# Designing a nanobody against a DUF2442 protein

The target is a DUF2442 domain-containing protein from Hyphomicrobiales: MKRPLHILTAEAVIPGVLKVVWSDGYEGIVDIRGLMKAGPVFKPLQDADYFRSVKVDAFGHSIYWGEEYAEDVDFGCDRLREMAEDQAALLAKAS

The starting nanobody, numbered sequentially along its chain: DVQLQASGGGSVQAGGSLRLSCVASQNISSFDYMGWYRQVPGSQRERVALIRGGYTFYAGSVEGRFTISRDNAKNSIYLQMNNLKPEDSAVYYCRANDGLSYWGQGTQVTVSS

Predicted structure:
Amino acid sequence: MKRPLHILTAEAVIPGVLKVVWSDGYEGIVDIRGLMKAGPVFKPLQDADYFRSVKVDAFGHSIYWGEEYAEDVDFGCDRLREMAEDQAALLAKAS
Amino acid sequence: DVQLQASGGGSVQAGGSLRLSCVASQNISSFDYMGWYRQVPGSQRERVALIRGGYTFYAGSVEGRFTISRDNAKNSIYLQMNNLKPEDSAVYYCRANDGLSYWGQGTQVTVSS
Repeated sequence: MKRPLHILTAEAVIPGVLKVVWSDGYEGIVDIRGLMKAGPVFKPLQDADYFRSVKVDAFGHSIYWGEEYAEDVDFGCDRLREMAEDQAALLAKAS
Repeated sequence: DVQLQASGGGSVQAGGSLRLSCVASQNISSFDYMGWYRQVPGSQRERVALIRGGYTFYAGSVEGRFTISRDNAKNSIYLQMNNLKPEDSAVYYCRANDGLSYWGQGTQVTVSS
């Protein structure tokens, strides 16, 4: 049975910006700096050391910060991939 | 504001079956994933089953006995629990994620030997 798309790695590049690798070989940049200013739930991510502590779910369903199953913030694999592709498309149009 | 309503818990003898239901207040196709989790008092919550884009995951301790399923028309997920064991006794919670996590209230499952 073919396993669906999942996250292999996620790491902070700079505060608010992630590099993410998916199981299909795609590598993308996800900028969440706009979200980090949007409301109080995202405010802890403004701390650079805390942002760097991003984790990938053991089966690659999501990335998260905080304690497993009591996460401060988490992003699902498919939402994160959409963000990466949308942001890459916007940058391509601006160039 | 997402609301999740879990139901279907109860007491059953070992070897028995129960079916849990979780109804969401919005279209569940908008979630990246949904799942069932359980917690025994004094222990950490653990993932039991997860459904994402039609793909399912199970904890090793329940694989082959539990089945997660999804009905988009009813905005619901289910957990069919067969061949229940006393160690399956816990409060069961449903979860949905769309970039933030939403948790239902628990439903108690008690399995007596």

All structures and binding effects here are computed predictions rather than laboratory measurements.

## The loops facing target P4 and D74

The first design makes two CDR2 replacements, Y55T and F57V, removing rings that rest on target P4 and H61, respectively. The predicted binding verdict is strongly unfavorable. No reliable complex emerges, perhaps because short, branched side chains cannot cover those target rings.

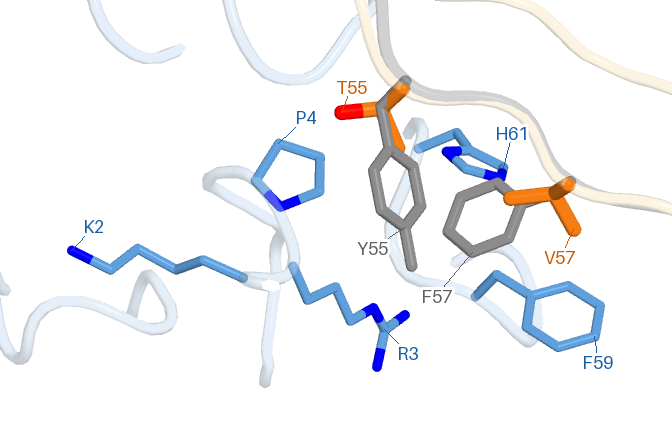
F57V and Y55T overlaid on the earlier pose near target P4, F59 and H61, with old side chains gray, new ones orange and target residues blue. These views use one predicted model apiece and draw its polar contacts as dashes; the text follows the consensus of the predictions, so the two can differ.

Next come Y55W, at the same P4 contact, and G99E in CDR3, where glycine only grazes target V73, D74 and F75. In silico, the pair should raise affinity. W55 stays on P4, while E99 forms a backbone hydrogen bond with target D74, lies against F75 and makes a salt bridge with R79. Filling the space at 99 plausibly helps, though either replacement could contribute. Both enter the baseline.

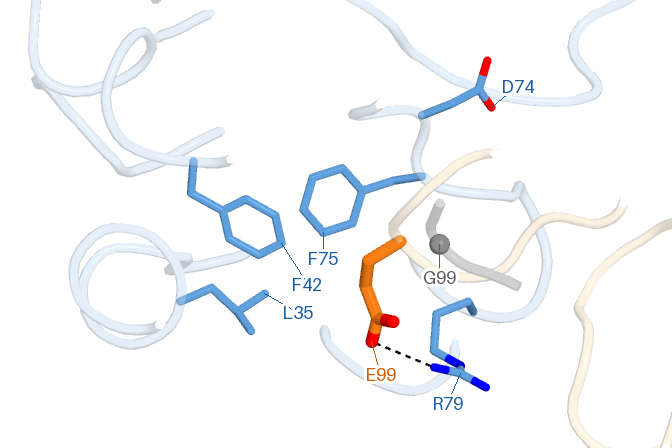
G99E beside target D74, F75 and R79.

In CDR1, D32L replaces an aspartate that hydrogen-bonds to the backbone of target D78 and R79, and Y33K a tyrosine bonded to target D74. When you put both into the binder, predicted affinity falls sharply. There is no dependable pose to inspect. The lost hydrogen bonds may matter, but the two effects cannot be separated.

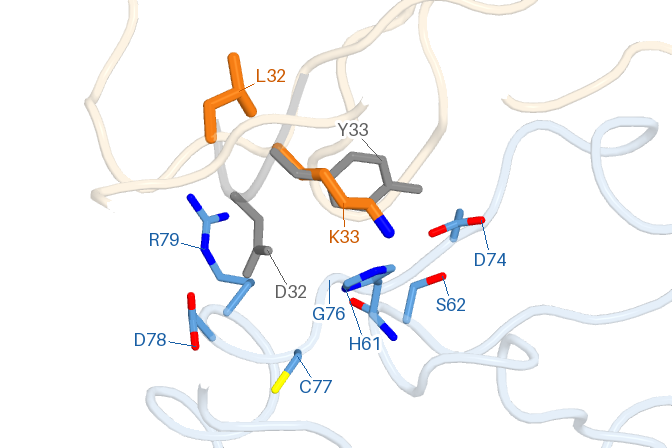
Y33K and D32L overlaid on the earlier pose near target D74, D78 and R79.

## Position 52 and the CDR3 backbone

Binder R52 hydrogen-bonds to target H61 and the L5 backbone, touches C77 and forms a salt bridge with D78. Binder D98 bonds to target G76 through its backbone. Replacing them with R52K and D98V appears inconsequential for predicted binding. Lysine keeps the L5 and D78 interactions, and valine keeps the backbone bond while reaching target R79. That continuity probably explains the tie, and the baseline stands.

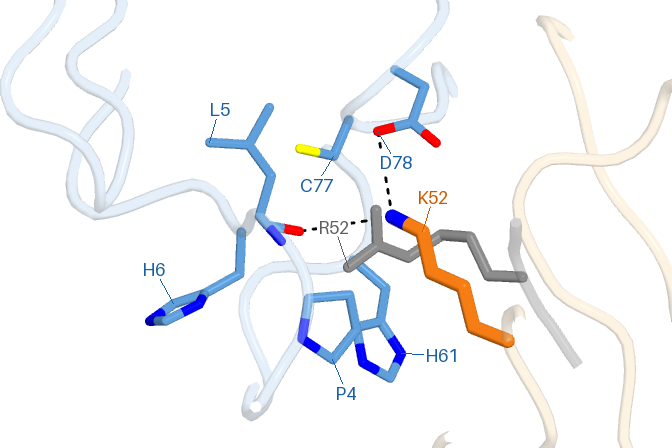
R52K among target P4, L5, H61 and D78.

L100Y and S101W enlarge adjacent CDR3 residues. L100 nestles against target V41, F42 and V73, and S101 pairs its backbone with target D72. The change seems to hurt modelled binding badly. With no credible complex to examine, my guess is that the rings crowd a stretch that must lie close to the target.

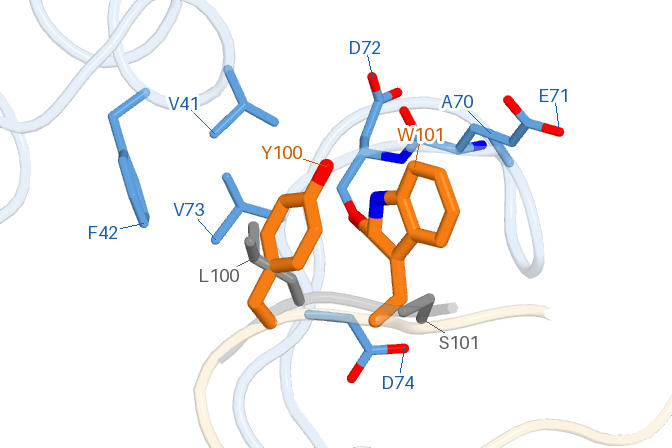
S101W and L100Y near target V41, F42, D72 and V73.

Another design combines S101W, at that D72 backbone contact, with R52Y, replacing the arginine between target L5 and D78. This probably impairs binding severely, according to the prediction. The nanobody finds no convincing placement. Tryptophan at 101 is a recurring suspect, although losing the salt bridge could also contribute.

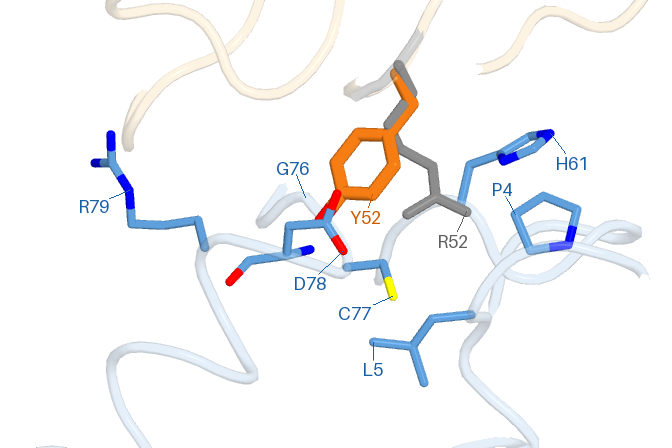
R52Y overlaid on the earlier pose near target L5, H61 and D78.

R52D reverses the charge facing target D78, while L100H puts a polar ring where leucine meets target V41 and F42. For this pair, the computed verdict is strongly unfavorable. No trustworthy pose results. Repulsion from D78 and a poorer match to the hydrophobic patch are both reasonable explanations.

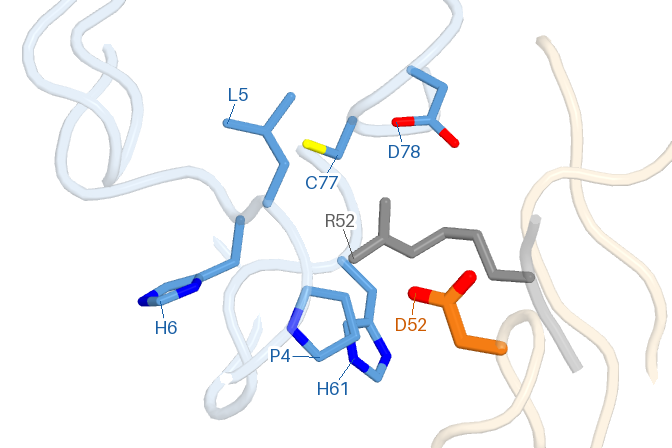
R52D near target L5, H61 and D78.

L50M alters a CDR2 residue touching target H61, and R52N shortens the side chain that reaches target L5 and D78. In silico, these should lower affinity. Methionine maintains the H61 contact, but asparagine only brushes D78. The likely cost is giving up arginine's interactions with little to replace them.

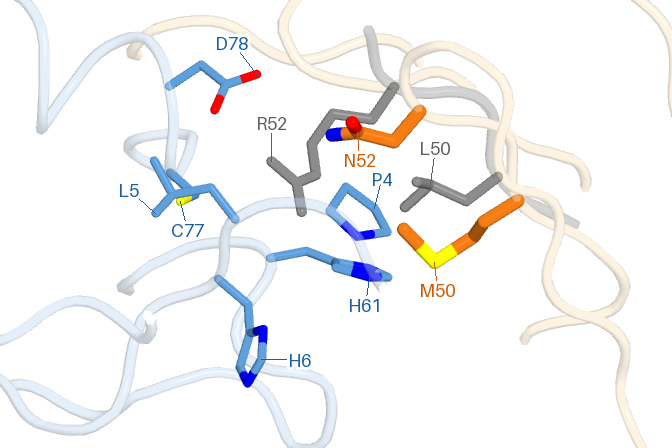
R52N and L50M near target L5, H61 and D78.

R52D returns opposite target D78, now with N97D, which changes a CDR3 amide hydrogen-bonded to target D74 and the G76 backbone. With both in the binder, predicted affinity drops steeply. The complex cannot be modelled reliably. Each new carboxylate would face an acidic target residue, so repulsion is a likely cause.

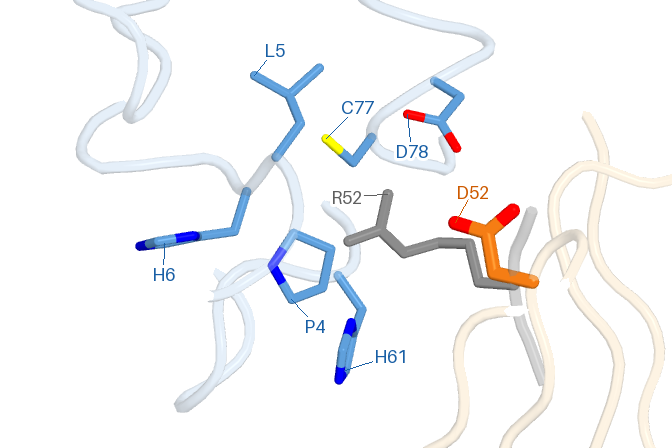
R52D overlaid on the earlier pose near target L5, H61 and D78.

## The contacts around target R79 and F75

S30L and D32E revisit CDR1, where S30 has a backbone hydrogen bond to target R79, and D32 bonds to the target backbone close to the like-charged D78. The pair appears to leave predicted binding about where it was. L30 makes no lasting contact, while E32 keeps the backbone bonds and adds one to target C77. Gains and losses seem to cancel, and neither replacement is kept.

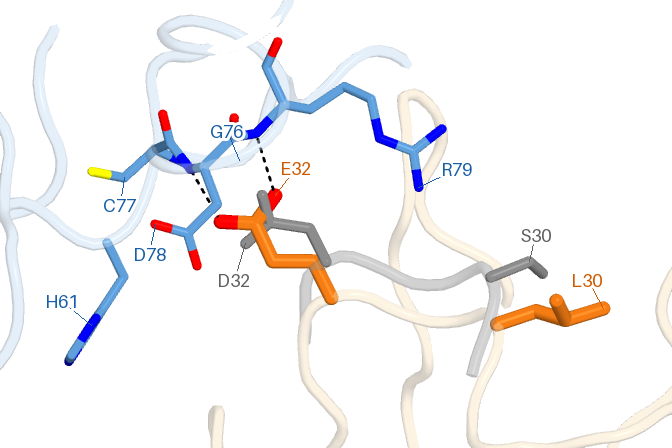
D32E and S30L beside target C77, D78 and R79.

F57L removes a ring touching target P4 and H61, and S101D adds a charge where the binder backbone meets target D72. The change seems to hurt considerably in the prediction. No well-defined complex forms. Less aromatic surface could be responsible, as could an extra acid near target D72 and D74.

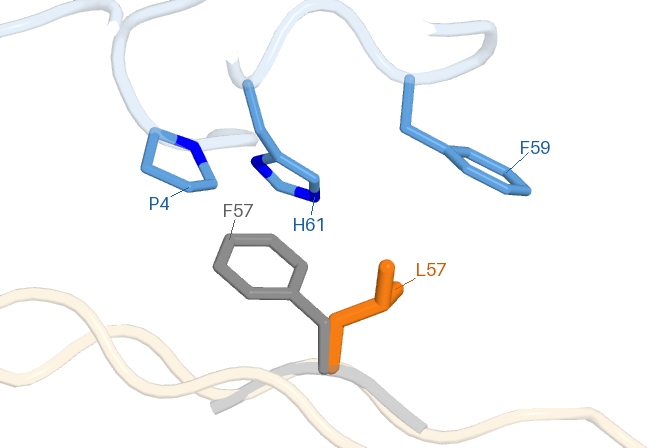
F57L overlaid on the earlier pose near target P4, F59 and H61.

E99I gives up the salt bridge to target R79, and S101G removes the side chain at the D72 backbone contact. Together they probably improve binding, by a large computed margin. I99 reaches target L35 and F42 as well as F75 and R79, and its backbone bonds to both D74 and F75. G101 keeps the D72 bond. I read this as a hydrophobic site finding a suitable occupant, with glycine perhaps easing the approach. Both join the baseline.

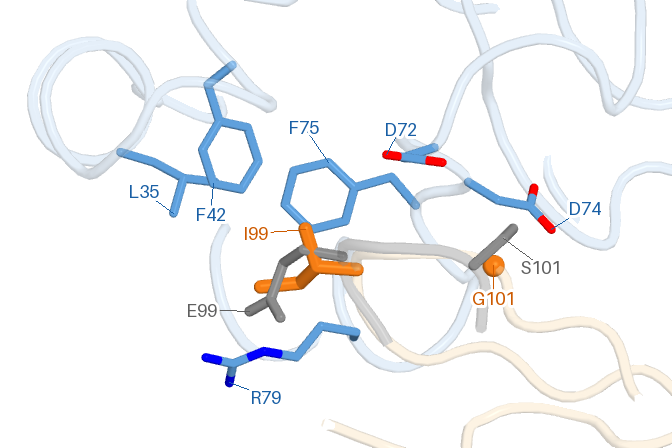
E99I and S101G against target L35, F42, D72 and F75.

## The surface around target H61 and the adjoining CDR3 contacts

S30R changes a serine that now has no persistent target contact, and D32F replaces the aspartate bonded to the backbone of target C77, D78 and R79. The predicted verdict is strongly unfavorable. R30 finds no partner, while F32 lies against target H61, G76, C77 and D78, and binder R52 loses its C77 contact. The ring may be competing with that arginine for space while sacrificing hydrogen bonds.

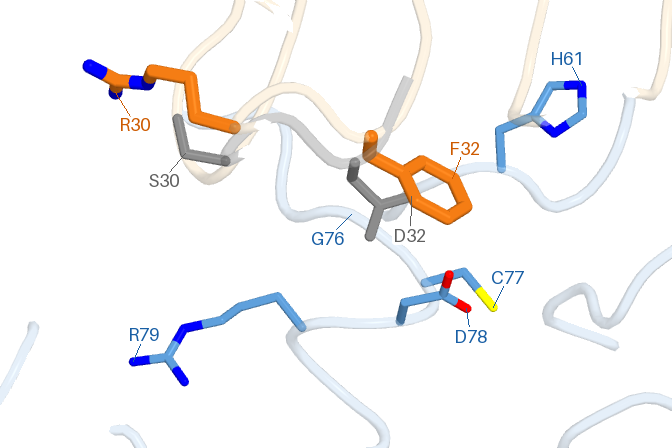
D32F and S30R near target H61, C77, D78 and R79.

S30R is then paired with F57W, and neither old residue has a stable target contact in this baseline. In silico, the combination should raise affinity. R30 makes a backbone hydrogen bond to target R79, and W57 settles against target F59, which binder R47 and L50 now also touch. Better coverage of F59 may explain the gain, though neither replacement is isolated. Both are carried forward.

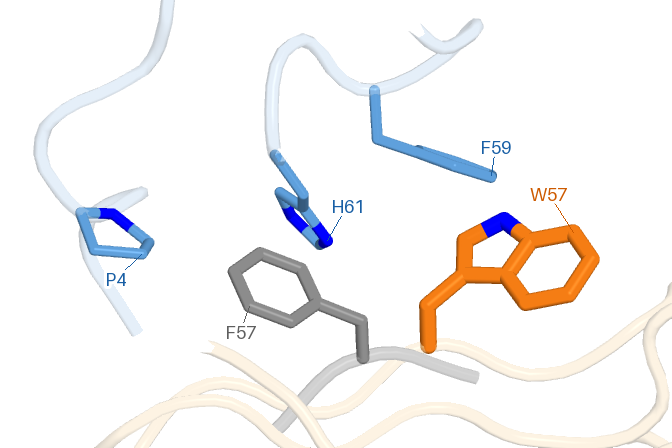
F57W near target P4, F59 and H61.

D32F now comes with R52V. This surrenders D32's bonds to the target C77 and D78 backbone, along with R52's bond to L5 and salt bridge to D78. When you put both in, predicted affinity rises. F32 covers target H61, C77 and D78, and V52 touches P4 and H61. Valine may leave room for the ring, which also removes an acid beside D78. The baseline has changed at 57 since F32 was last tried, so that coupling remains an inference. The pair becomes part of the baseline.

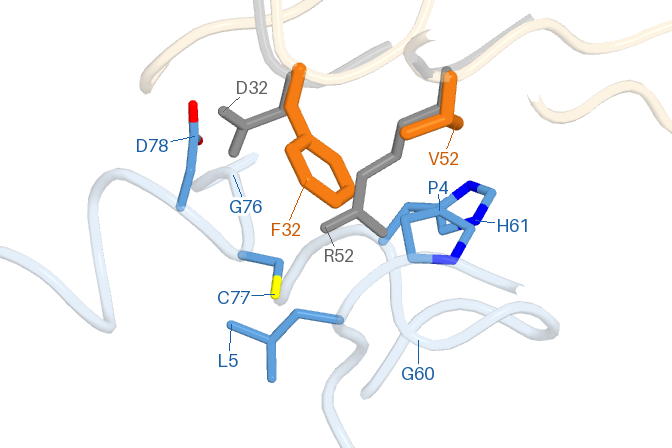
D32F and R52V around target P4, H61, C77 and D78.

L50V shortens a side chain now resting on target F59, and D98R changes the residue whose backbone bonds to target G76. The pair appears highly detrimental to modelled binding. No reliable arrangement is found. Valine might fall short of F59, or arginine might be repelled by nearby target R79.

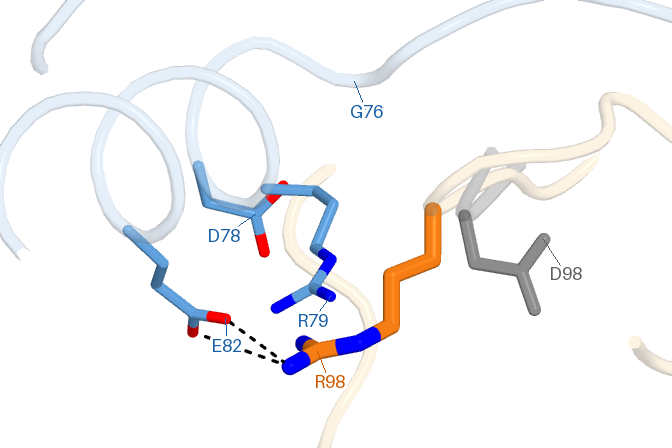
D98R near target G76, D78 and R79.

W55Y and G101S restore starting residues, where tryptophan spans target R3, P4 and H61 and glycine pairs with the target D72 backbone. The change seems to hurt predicted binding greatly. Y55 no longer reaches H61. S101 keeps its backbone bond and touches target D74, but binder I99 loses its bond to F75. A smaller ring and a slightly displaced CDR3 could both contribute, and the baseline stays.

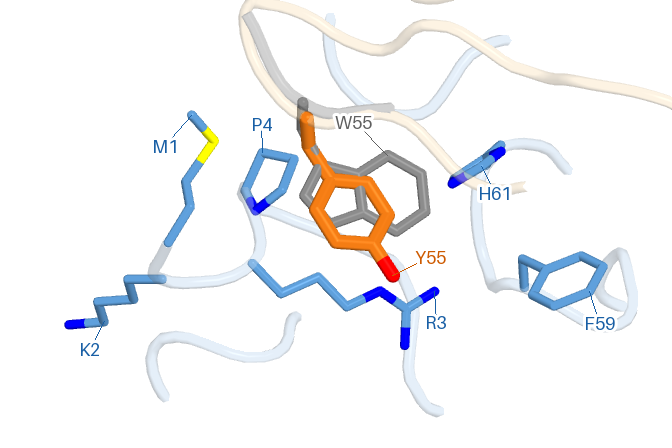
W55Y near target R3, P4 and H61.

## What this target wants

The best design is the one that introduced D32F with R52V. It also carries S30R, Y55W, F57W, G99I and S101G, and is predicted to bind far better than the start.

Its sequence is: DVQLQASGGGSVQAGGSLRLSCVASQNISRFFYMGWYRQVPGSQRERVALIVGGWTWYAGSVEGRFTISRDNAKNSIYLQMNNLKPEDSAVYYCRANDILGYWGQGTQVTVSS

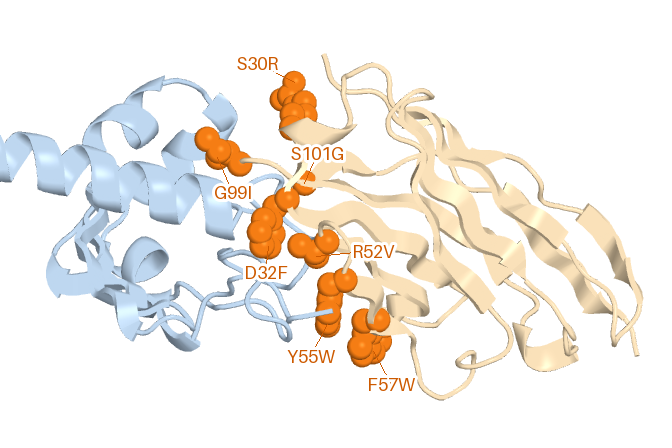
The whole final complex, with the target pale blue, the binder pale orange and side chains that differ from the start as orange spheres.

The predictions favor a CDR3 whose backbone hydrogen-bonds along target D72 to G76. Binder I99 and L100 supply aliphatic side chains for the hydrophobic patch around target V41, F42 and F75, with glycine preferred at 101. Binder Y33, R95 and N97 provide polar partners for target D74.

Around target P4, F59 and H61, the models favor large aromatics at binder 55 and 57, with leucine retained at 50. Positions 32 and 52 are best chosen together: an acid at 32 works with a long basic residue at 52, while phenylalanine with valine does better in the setting tested. The framework also takes part, with binder Y37 and W103 against target Y69, and R47 forming salt bridges to target D57 and E68.

The predictions argue against smaller side chains at 55 and 57, rings at 100 or 101, and new acids at 52, 97 or 101, where they would face the target's aspartates. Since every design changed two residues, these warnings rest on combinations rather than on isolated replacements.